# Side-chain replacements in a minibinder against a bacterial CN hydrolase domain-containing protein

The binder covered a surface of the target, a bacterial CN hydrolase domain-containing protein, formed by two strand segments, the arginine-bearing loop between them and one face of a helix.

Target sequence: MGRHPVVKSGIVQFDVCLGEIDHNLAVAKRLITSLARKGVQLVLLPEMWSTGFVNDSLEELSETTPEILEELMRLAKKRQLTIIGSLPEKRVDGIYNTAYVVDRGVVCAEYRKVHLFTPTSEDKYFKSGRNAVVANTSLGRIGLMICYDLRFPELCRALALKGAEIIAVVAQWPAARVSHWDVLLKARAVENQVFVLGANRSGRDDELIYAGHSRLVSPYGEVLARAARRSATISATIDLSVLEQTRKQIPCLEQRVPEAYE

Starting 81-residue minibinder: MLDEDEQLDRVVQYLARENGFEDVEPIIEFHAEEPDGTLFYEIEYEDEDREAEFTVEIRDGVATVEDSDGDTRTFELSEDD

The predicted pose of the binder on its target:
């Protein structure tokens, strides 16, 4: 028996209804349960999946996040899941776009989005995080990224160097940039020799059409499962022992020369 | 030829019309892509009163859909382009 678990992983890609928290929660719970019945253990939800980006109502909507987390903790405990998605987190100093890792009944990690997307004024409504986060879960070490973070190879490399085996990217990525989404997910997986799971929303709001195109990508760049643009669930089995094999063949993480890059 | 999004739109529209789900957004599950490019999906419709599931194969611009009773339909996707 190997030292790394085999993890059946899934993604919920759905049309987040702007500001409709009860509806979005009901859809997410139904689709998470469907994946769990098929033996999925790790489930990713999109960025801001409970609310979408409702900037004018952000403070009010952020107050529902604790209740939503209670629901996810109950579901994850009942179904023995790890669930990852981002929600608005209200703090004394402002509101964060925060990816929560719910592992079997507890929130075991929180990642506050570091790179805010200024063209949609995210930086005017949200505060930026300052830390890379790798969650130590029952299923392995999962590095966390949110949407625009994907454009920054430095963050993904930092997560890999902190021991991430899986990179979870939760997003509301626009259809107009789907080719960037597809190529960046593969690049991050190959260059860091990690699994990359990209969970995007489908559908549209008043401003944008969203790409869908959620993917599970191997450290060799192989797309293990994919969605098109429409609402979907996808899943694939991840064998973490592949990481050791890949890194023996091409030991690029060990061969870094940081003093040359500065 | 239609891309995957366009092909799925055609299948979804067909299934919705044929089964009375025009106001329902389905959930699609991607199952596989064969080496020859054949795609396999499961499409589920659910509303307040009922649910329906279909398996879908798309190959060379042709869709084959099968309902839960095992009844199949085959139709071309590319003729409208």
């Amino acid at each position: 028996m190997g030292r790394h678990p085999v993890v059946k992983s899934g993604i919920v890609q759905f049309d987040v209804c702007l500001g409709e928290i009860d509806h979005n929660l009901a859809v997410a719970k139904r689709l998470i349960t469907s994946l769990a019945r098929k033996g999925v253990q790790l489930v990713l939800l999109p960025e801001m999946w409970s609310t979408g980006f409702v900037n004018d109502s952000l403070e009010e909507l952020s107050e529902t996040t604790p209740e939503i987390l209670e629901e996810l903790m109950r579901l994850a405990k009942k179904r023995q899941l790890t669930i990852i998605g981002s929600l608005p987190e209200k703090r004394v100093d402002g509101i964060y776009n925060t990816a929560y890792v719910v592992d079997r009944g507890v929130v075991c990690a929180e990642y506050r989005k570091v790179h805010l997307f200024t063209p949609t004024s995210e930086d005017k409504y949200f505060k930026s995080g300052r830390n890379a986060v790798v969650a130590n879960t029952s299923l392995g070490r999962i590095g966390l990224m949110i949407c625009y973070d994907l454009r920054f190879p430095e963050l993904c490399r930092a997560l890999a160097l902190k021991g991430a085996e899986i990179i979870a990217v939760v997003a509301q990525w626009p259809a107009a940039r789907v080719s960037h989404w597809d190529v960046l997910l593969k690049a991050r997986a190959v260059e860091n020799q990690v699994f990359v799971l990209g969970a995007n929303r489908s559908g549209r709001d008043d401003e944008l059409i969203y790409a869908g195109h959620s993917r599970l990508v191997s450290p060799y760049g192989e797309v293990l499962a994919r969605a098109a643009r429409r609402s979907a669930t996808i899943s694939a089995t991840i064998d973490l022992s592949v990481l050791e094999q890949t890194r023996k063949q091409i030991p690029c993480l060990e061969q870094r020369v940081p003093e040359a890059y500065e | 030829m239609l891309d995957e999004d366009e092909q799925l739109d055609r299948v979804v529209q067909y299934l919705a019309r044929e089964n009375g789900f025009e106001d329902v957004e389905p959930i699609i599950e991607f199952h596989a892509e064969e080496p020859d490019g054949t795609l396999f999906y499961e499409i589920e419709y659910e509303d307040e009163d009922r649910e329906a599931e279909f398996t879908v194969e798309i190959r060379d611009g042709v869709a084959t859909v099968e309902d839960s009773d095992g009844d199949t339909r085959t139709f071309e996707l590319s003729e409208d382009d």

All structures and changes in binding described here were predicted, not measured.

Initially, the binder's first strand paired with the backbone of target Ser231 and Thr233, while acidic side chains met target Arg30, Lys38, Arg226, Arg229 and Arg230. Each variant was made from, and compared with, the best design so far, called the incumbent.

## Asp5→Glu/Glu42→Gln

Asp5, in the binder's first helix, hydrogen-bonded to the backbone of target Arg229, and second-strand Glu42 formed a salt bridge with target Lys38. Following these replacements, the target was predicted to be bound far worse. No reliable pose emerged, leaving the cause unresolved.

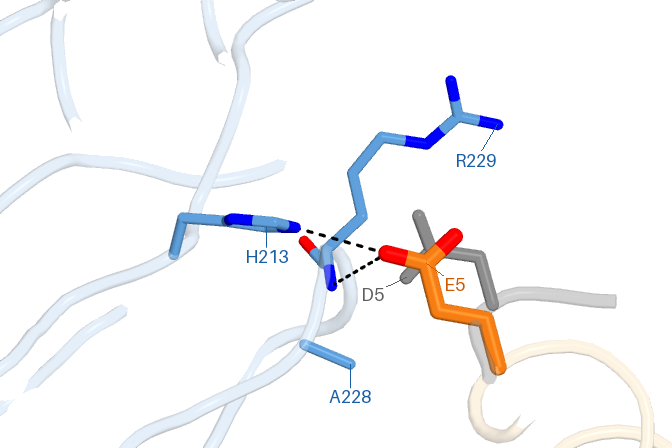
Asp5→Glu (old side chain gray, new orange) beside target His213, Ala228 and Arg229 (blue). Each close-up shows one of several predicted models, with close polar atoms joined by dashes; the description keeps to bonds found in a majority of the models.

## Glu29→Ala/Tyr45→Phe

First-strand Glu29 formed a salt bridge with target Lys38, while second-strand Tyr45 made no steady contact. The pair appeared to improve predicted binding and was carried forward. Ala29 only grazed the target and Phe45 stayed clear, but binder Asp5 and Leu8 gained contacts with target Arg230, and binder Ile27 with target Arg30. Although some other contacts lapsed, a smaller residue 29 may have let the binder settle more favorably.

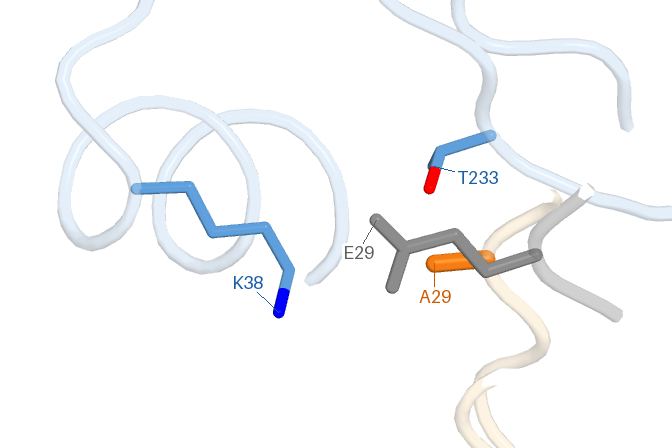
Glu29→Ala beside target Lys38 and Thr233.

## Asp9→Ala/Ala29→Leu

Helical Asp9 paired with target Arg230, and Ala29 brushed target Lys38 and Thr233. All told, this variant was computed to bind far more weakly. It could not be placed confidently; the removed charge, crowding by leucine, or both might have been responsible.

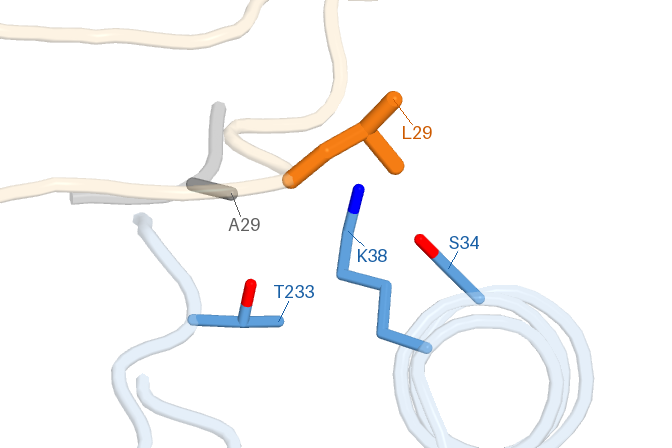
Ala29→Leu, laid onto the incumbent's pose, beside target Ser34, Lys38 and Thr233.

## Ile28→Leu/Ala29→Thr/Glu33→Tyr

Along the binder's first strand, Ile28 lay against target Arg230 and Ala232, Ala29 made marginal contact, and Glu33 paired with target Arg226. With these replacements, the complex was expected to form far less readily. Leu28 kept its packing and Thr29 hydrogen-bonded to target Thr233, but Tyr33 lost the salt bridge. The contacts recently gained by binder Asp5, Leu8 and Ile27 also vanished, suggesting a shifted fit.

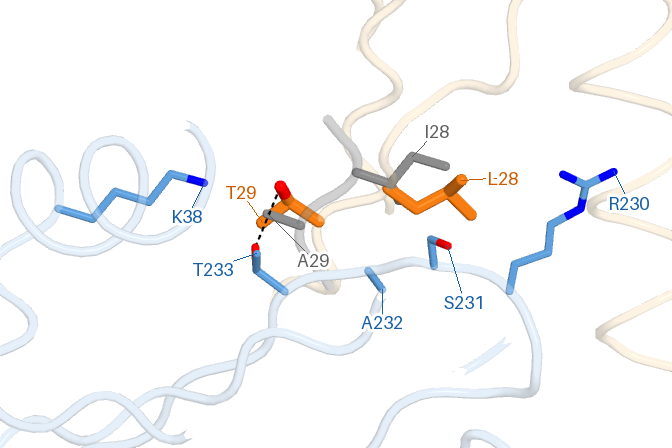
Ile28→Leu/Ala29→Thr beside target Lys38 and Arg230 through Thr233.

## Glu4→Lys/Asp5→Asn

In the binder's helix, Glu4 formed a salt bridge with target Arg226, while Asp5 held target Arg229 and the loop backbone. The binder bearing both replacements was predicted to engage the target far less tightly. No dependable pose was found, plausibly because removing two acids and adding a lysine opposed the target's positive charge.

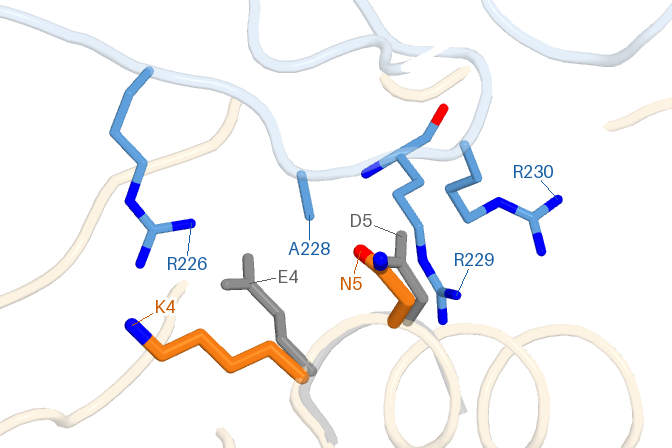
Glu4→Lys/Asp5→Asn, laid onto the incumbent's pose, beside target Arg226, Ala228, Arg229 and Arg230.

## Ile28→Val/Phe30→Met/His31→Ile

Binder Ile28 rested on target Arg230 and Ala232, and binder Phe30 on target Arg226 and Ile234; neighboring His31 had no steady partner. Under these replacements, predicted affinity moved upward, and the variant became the incumbent. Val28 no longer packed against target Arg230, flexible Met30 preserved the ring's contacts, and both kept their backbone bonds to target Thr233. Ile31 remained uninvolved. These contacts did not explain the gain.

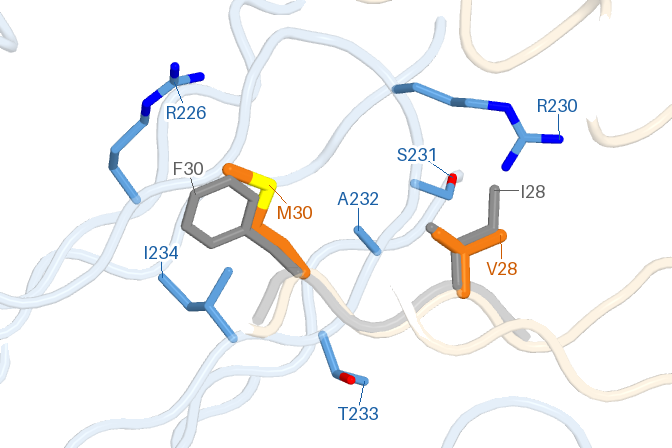
Ile28→Val/Phe30→Met beside target Arg226 and Arg230 through Ile234.

## Met1→Glu/Val12→Ile

The binder's terminal Met1 made no lasting contact, and helical Val12 skimmed target Arg230. Following the replacements, the target was predicted to be bound better, and both were retained. Contacts were essentially unchanged. Added negative charge or isoleucine's greater helix propensity may have helped.

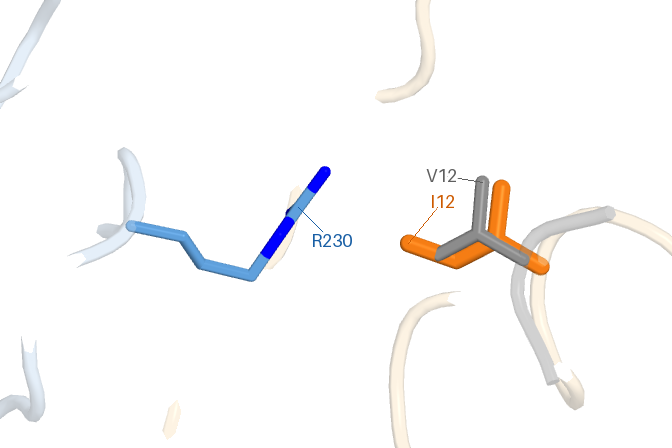
Val12→Ile beside target Arg230.

## Glu25→Arg/Met30→Thr

Glu25, in a binder loop, lightly touched target Arg30 and Arg230, while Met30 lay against target Arg226. This pair appeared to impair predicted binding severely, and no credible pose resulted. Arg25 may have repelled the target's arginines, or threonine may have been too short to replace methionine.

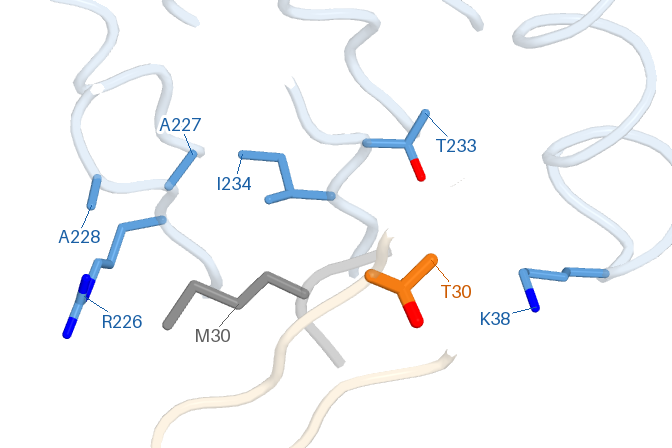
Met30→Thr, laid onto the incumbent's pose, with target residues including Arg226, Thr233 and Ile234.

## Val28→Ile/Ala29→Asp/Met30→Phe

Val28 contacted target Ala232, Ala29 grazed target Lys38 and Thr233, and Met30 met target Arg226. Overall, the variant was modelled as binding more weakly. Yet Asp29 gained a salt bridge to target Lys38 and a hydrogen bond to target Thr233, and Phe30 reached target Ile234. The contacts did not account for the decline, although it fitted a preference for alanine at position 29.

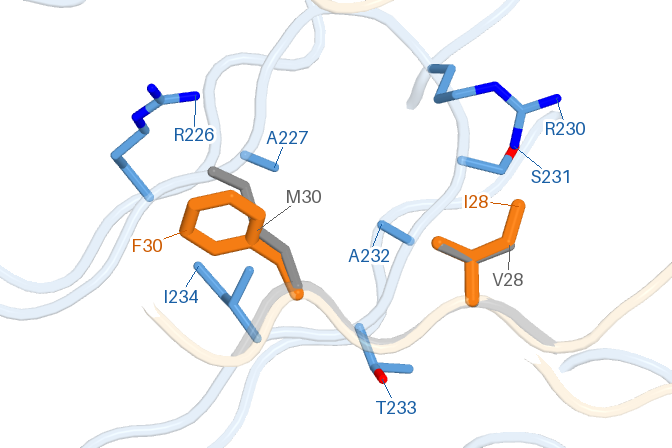
Val28→Ile/Met30→Phe with target residues including Arg226, Ala232, Thr233 and Ile234.

## Asp5→Glu/Glu53→Ile

Asp5 bonded to the backbone of target Arg229 and Arg230 and formed a salt bridge with the former; third-strand Glu53 had no steady contact. Once both were replaced, the complex was expected to form less readily. Glu5 kept the backbone bonds but lost the salt bridge, and binder Glu4 left target Ala228. The shorter aspartate probably suited this loop better.

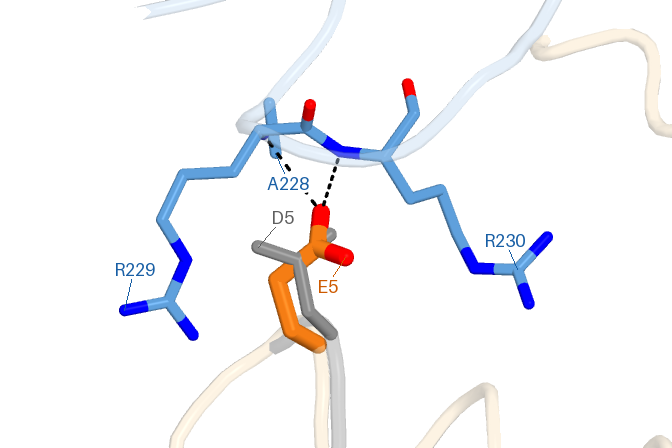
Asp5→Glu beside target Ala228, Arg229 and Arg230.

## Ile12→Gln/Glu33→Asp

Ile12 brushed target Arg230, and Glu33 paired with target Arg226. The resulting binder was computed to engage the target less tightly than the incumbent. Asp33 preserved the salt bridge, whereas Gln12 and binder Leu8 both lost contact with target Arg230, suggesting that weakened nonpolar packing contributed.

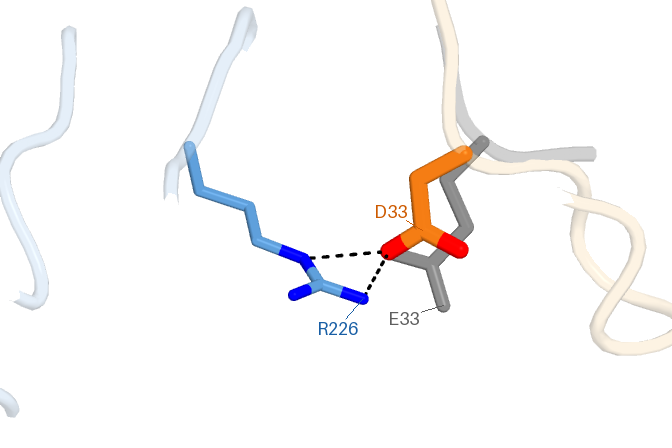
Glu33→Asp beside target Arg226.

## Glu4→Leu/Glu42→Met

Glu4 and Glu42 formed salt bridges with target Arg226 and Lys38, respectively. Under these replacements, predicted affinity moved sharply downward. Leu4 touched target Ala228 and Met42 touched target Lys38, but neither could pair with a charge. A new bridge from binder Glu44 to that lysine was apparently insufficient compensation.

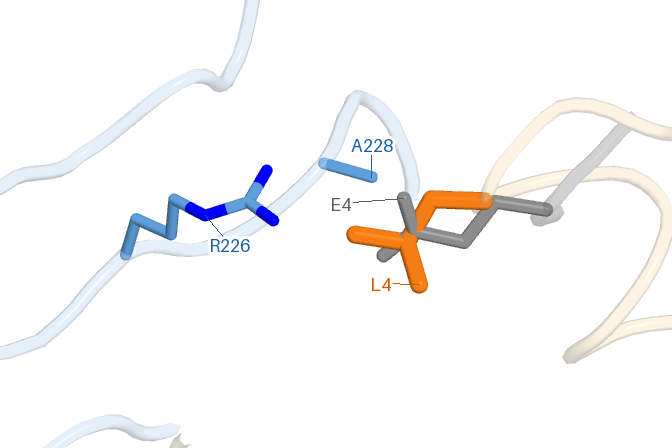
Glu4→Leu beside target Arg226 and Ala228.

## Ile12→Trp/Met30→Thr

Ile12 sat at the fringe of target Arg230, and Met30 rested on target Arg226. Following this pair, the target was predicted to be bound far worse, with no trustworthy pose. Threonine at position 30 again came under suspicion, though tryptophan's bulk could also have interfered.

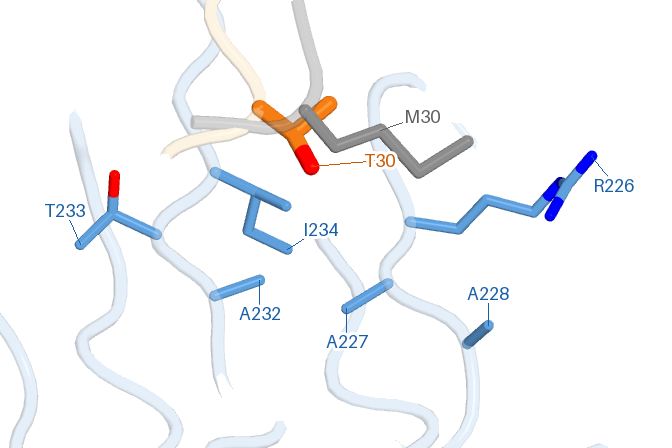
Met30→Thr with target residues including Arg226, Thr233 and Ile234.

## Glu33→Ser/Glu42→Thr

Glu33 paired with target Arg226, and Glu42 with target Lys38. Replacing them appeared to impair modelled binding. Ser33 and Thr42 scarcely reached those partners, although binder Glu44 again took up the lysine. Short hydroxyl side chains were probably poor substitutes for carboxylates.

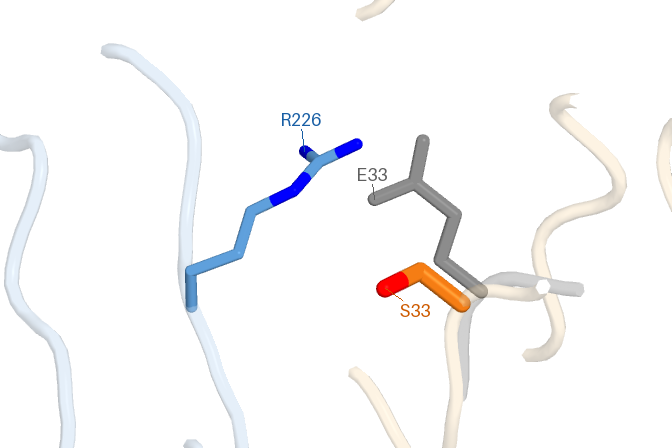
Glu33→Ser beside target Arg226.

## Leu8→Ala/Val28→Thr

Helical Leu8 leaned on target Arg230, and Val28 on target Ala232. All told, the variant was predicted to bind more weakly. Ala8 hardly reached the arginine, while Thr28 hydrogen-bonded to it but lost the packing against target Ala232. The polar bond seemingly did not repay the lost nonpolar contact.

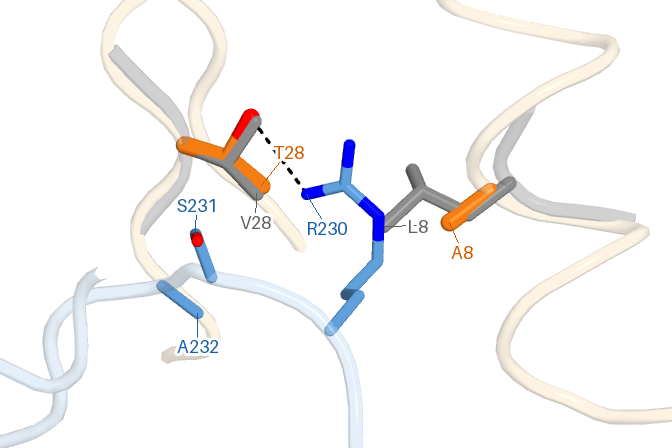
Leu8→Ala/Val28→Thr beside target Arg230, Ser231 and Ala232.

## The final design and the target's preferences

The best design carried Met1→Glu/Val12→Ile/Ile28→Val/Glu29→Ala/Phe30→Met/His31→Ile/Tyr45→Phe. It was predicted to bind far better than the starting design, through a confidently modelled interface.

Final sequence: ELDEDEQLDRVIQYLARENGFEDVEPIVAMIAEEPDGTLFYEIEFEDEDREAEFTVEIRDGVATVEDSDGDTRTFELSEDD

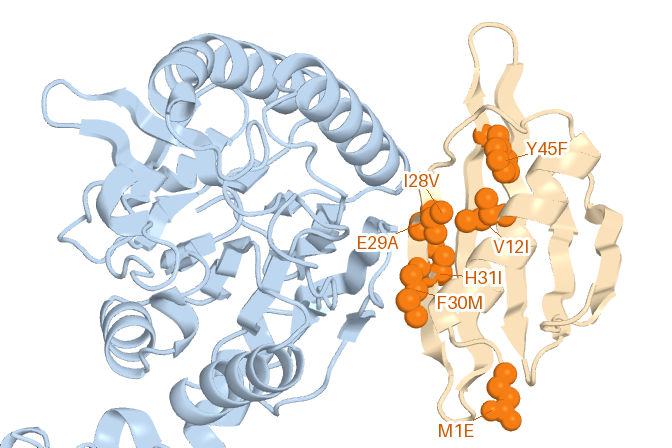
The final complex, with the target pale blue, the binder pale orange and side chains differing from the start as orange spheres.

The predictions favored a binder that met the target's basic residues with acids: Glu4 and Glu33 for target Arg226, Asp3 and Asp5 for target Arg229, Asp9 for target Arg230, and Glu42 for target Lys38. They also favored backbone pairing with target Thr233, supported by nonpolar side chains: Ile27 against the target's helix, Val28 on target Ala232, Met30 on target Arg226, and Leu8, with Ile12 nearby, on target Arg230.

Because replacements always came in groups, individual preferences remained inferences. On that basis, the predictions argued against neutralizing or reversing the interface acids, lengthening Asp5, shortening Leu8, placing threonine at binder positions 28 or 30, or enlarging Ala29, even when a larger residue offered extra contacts.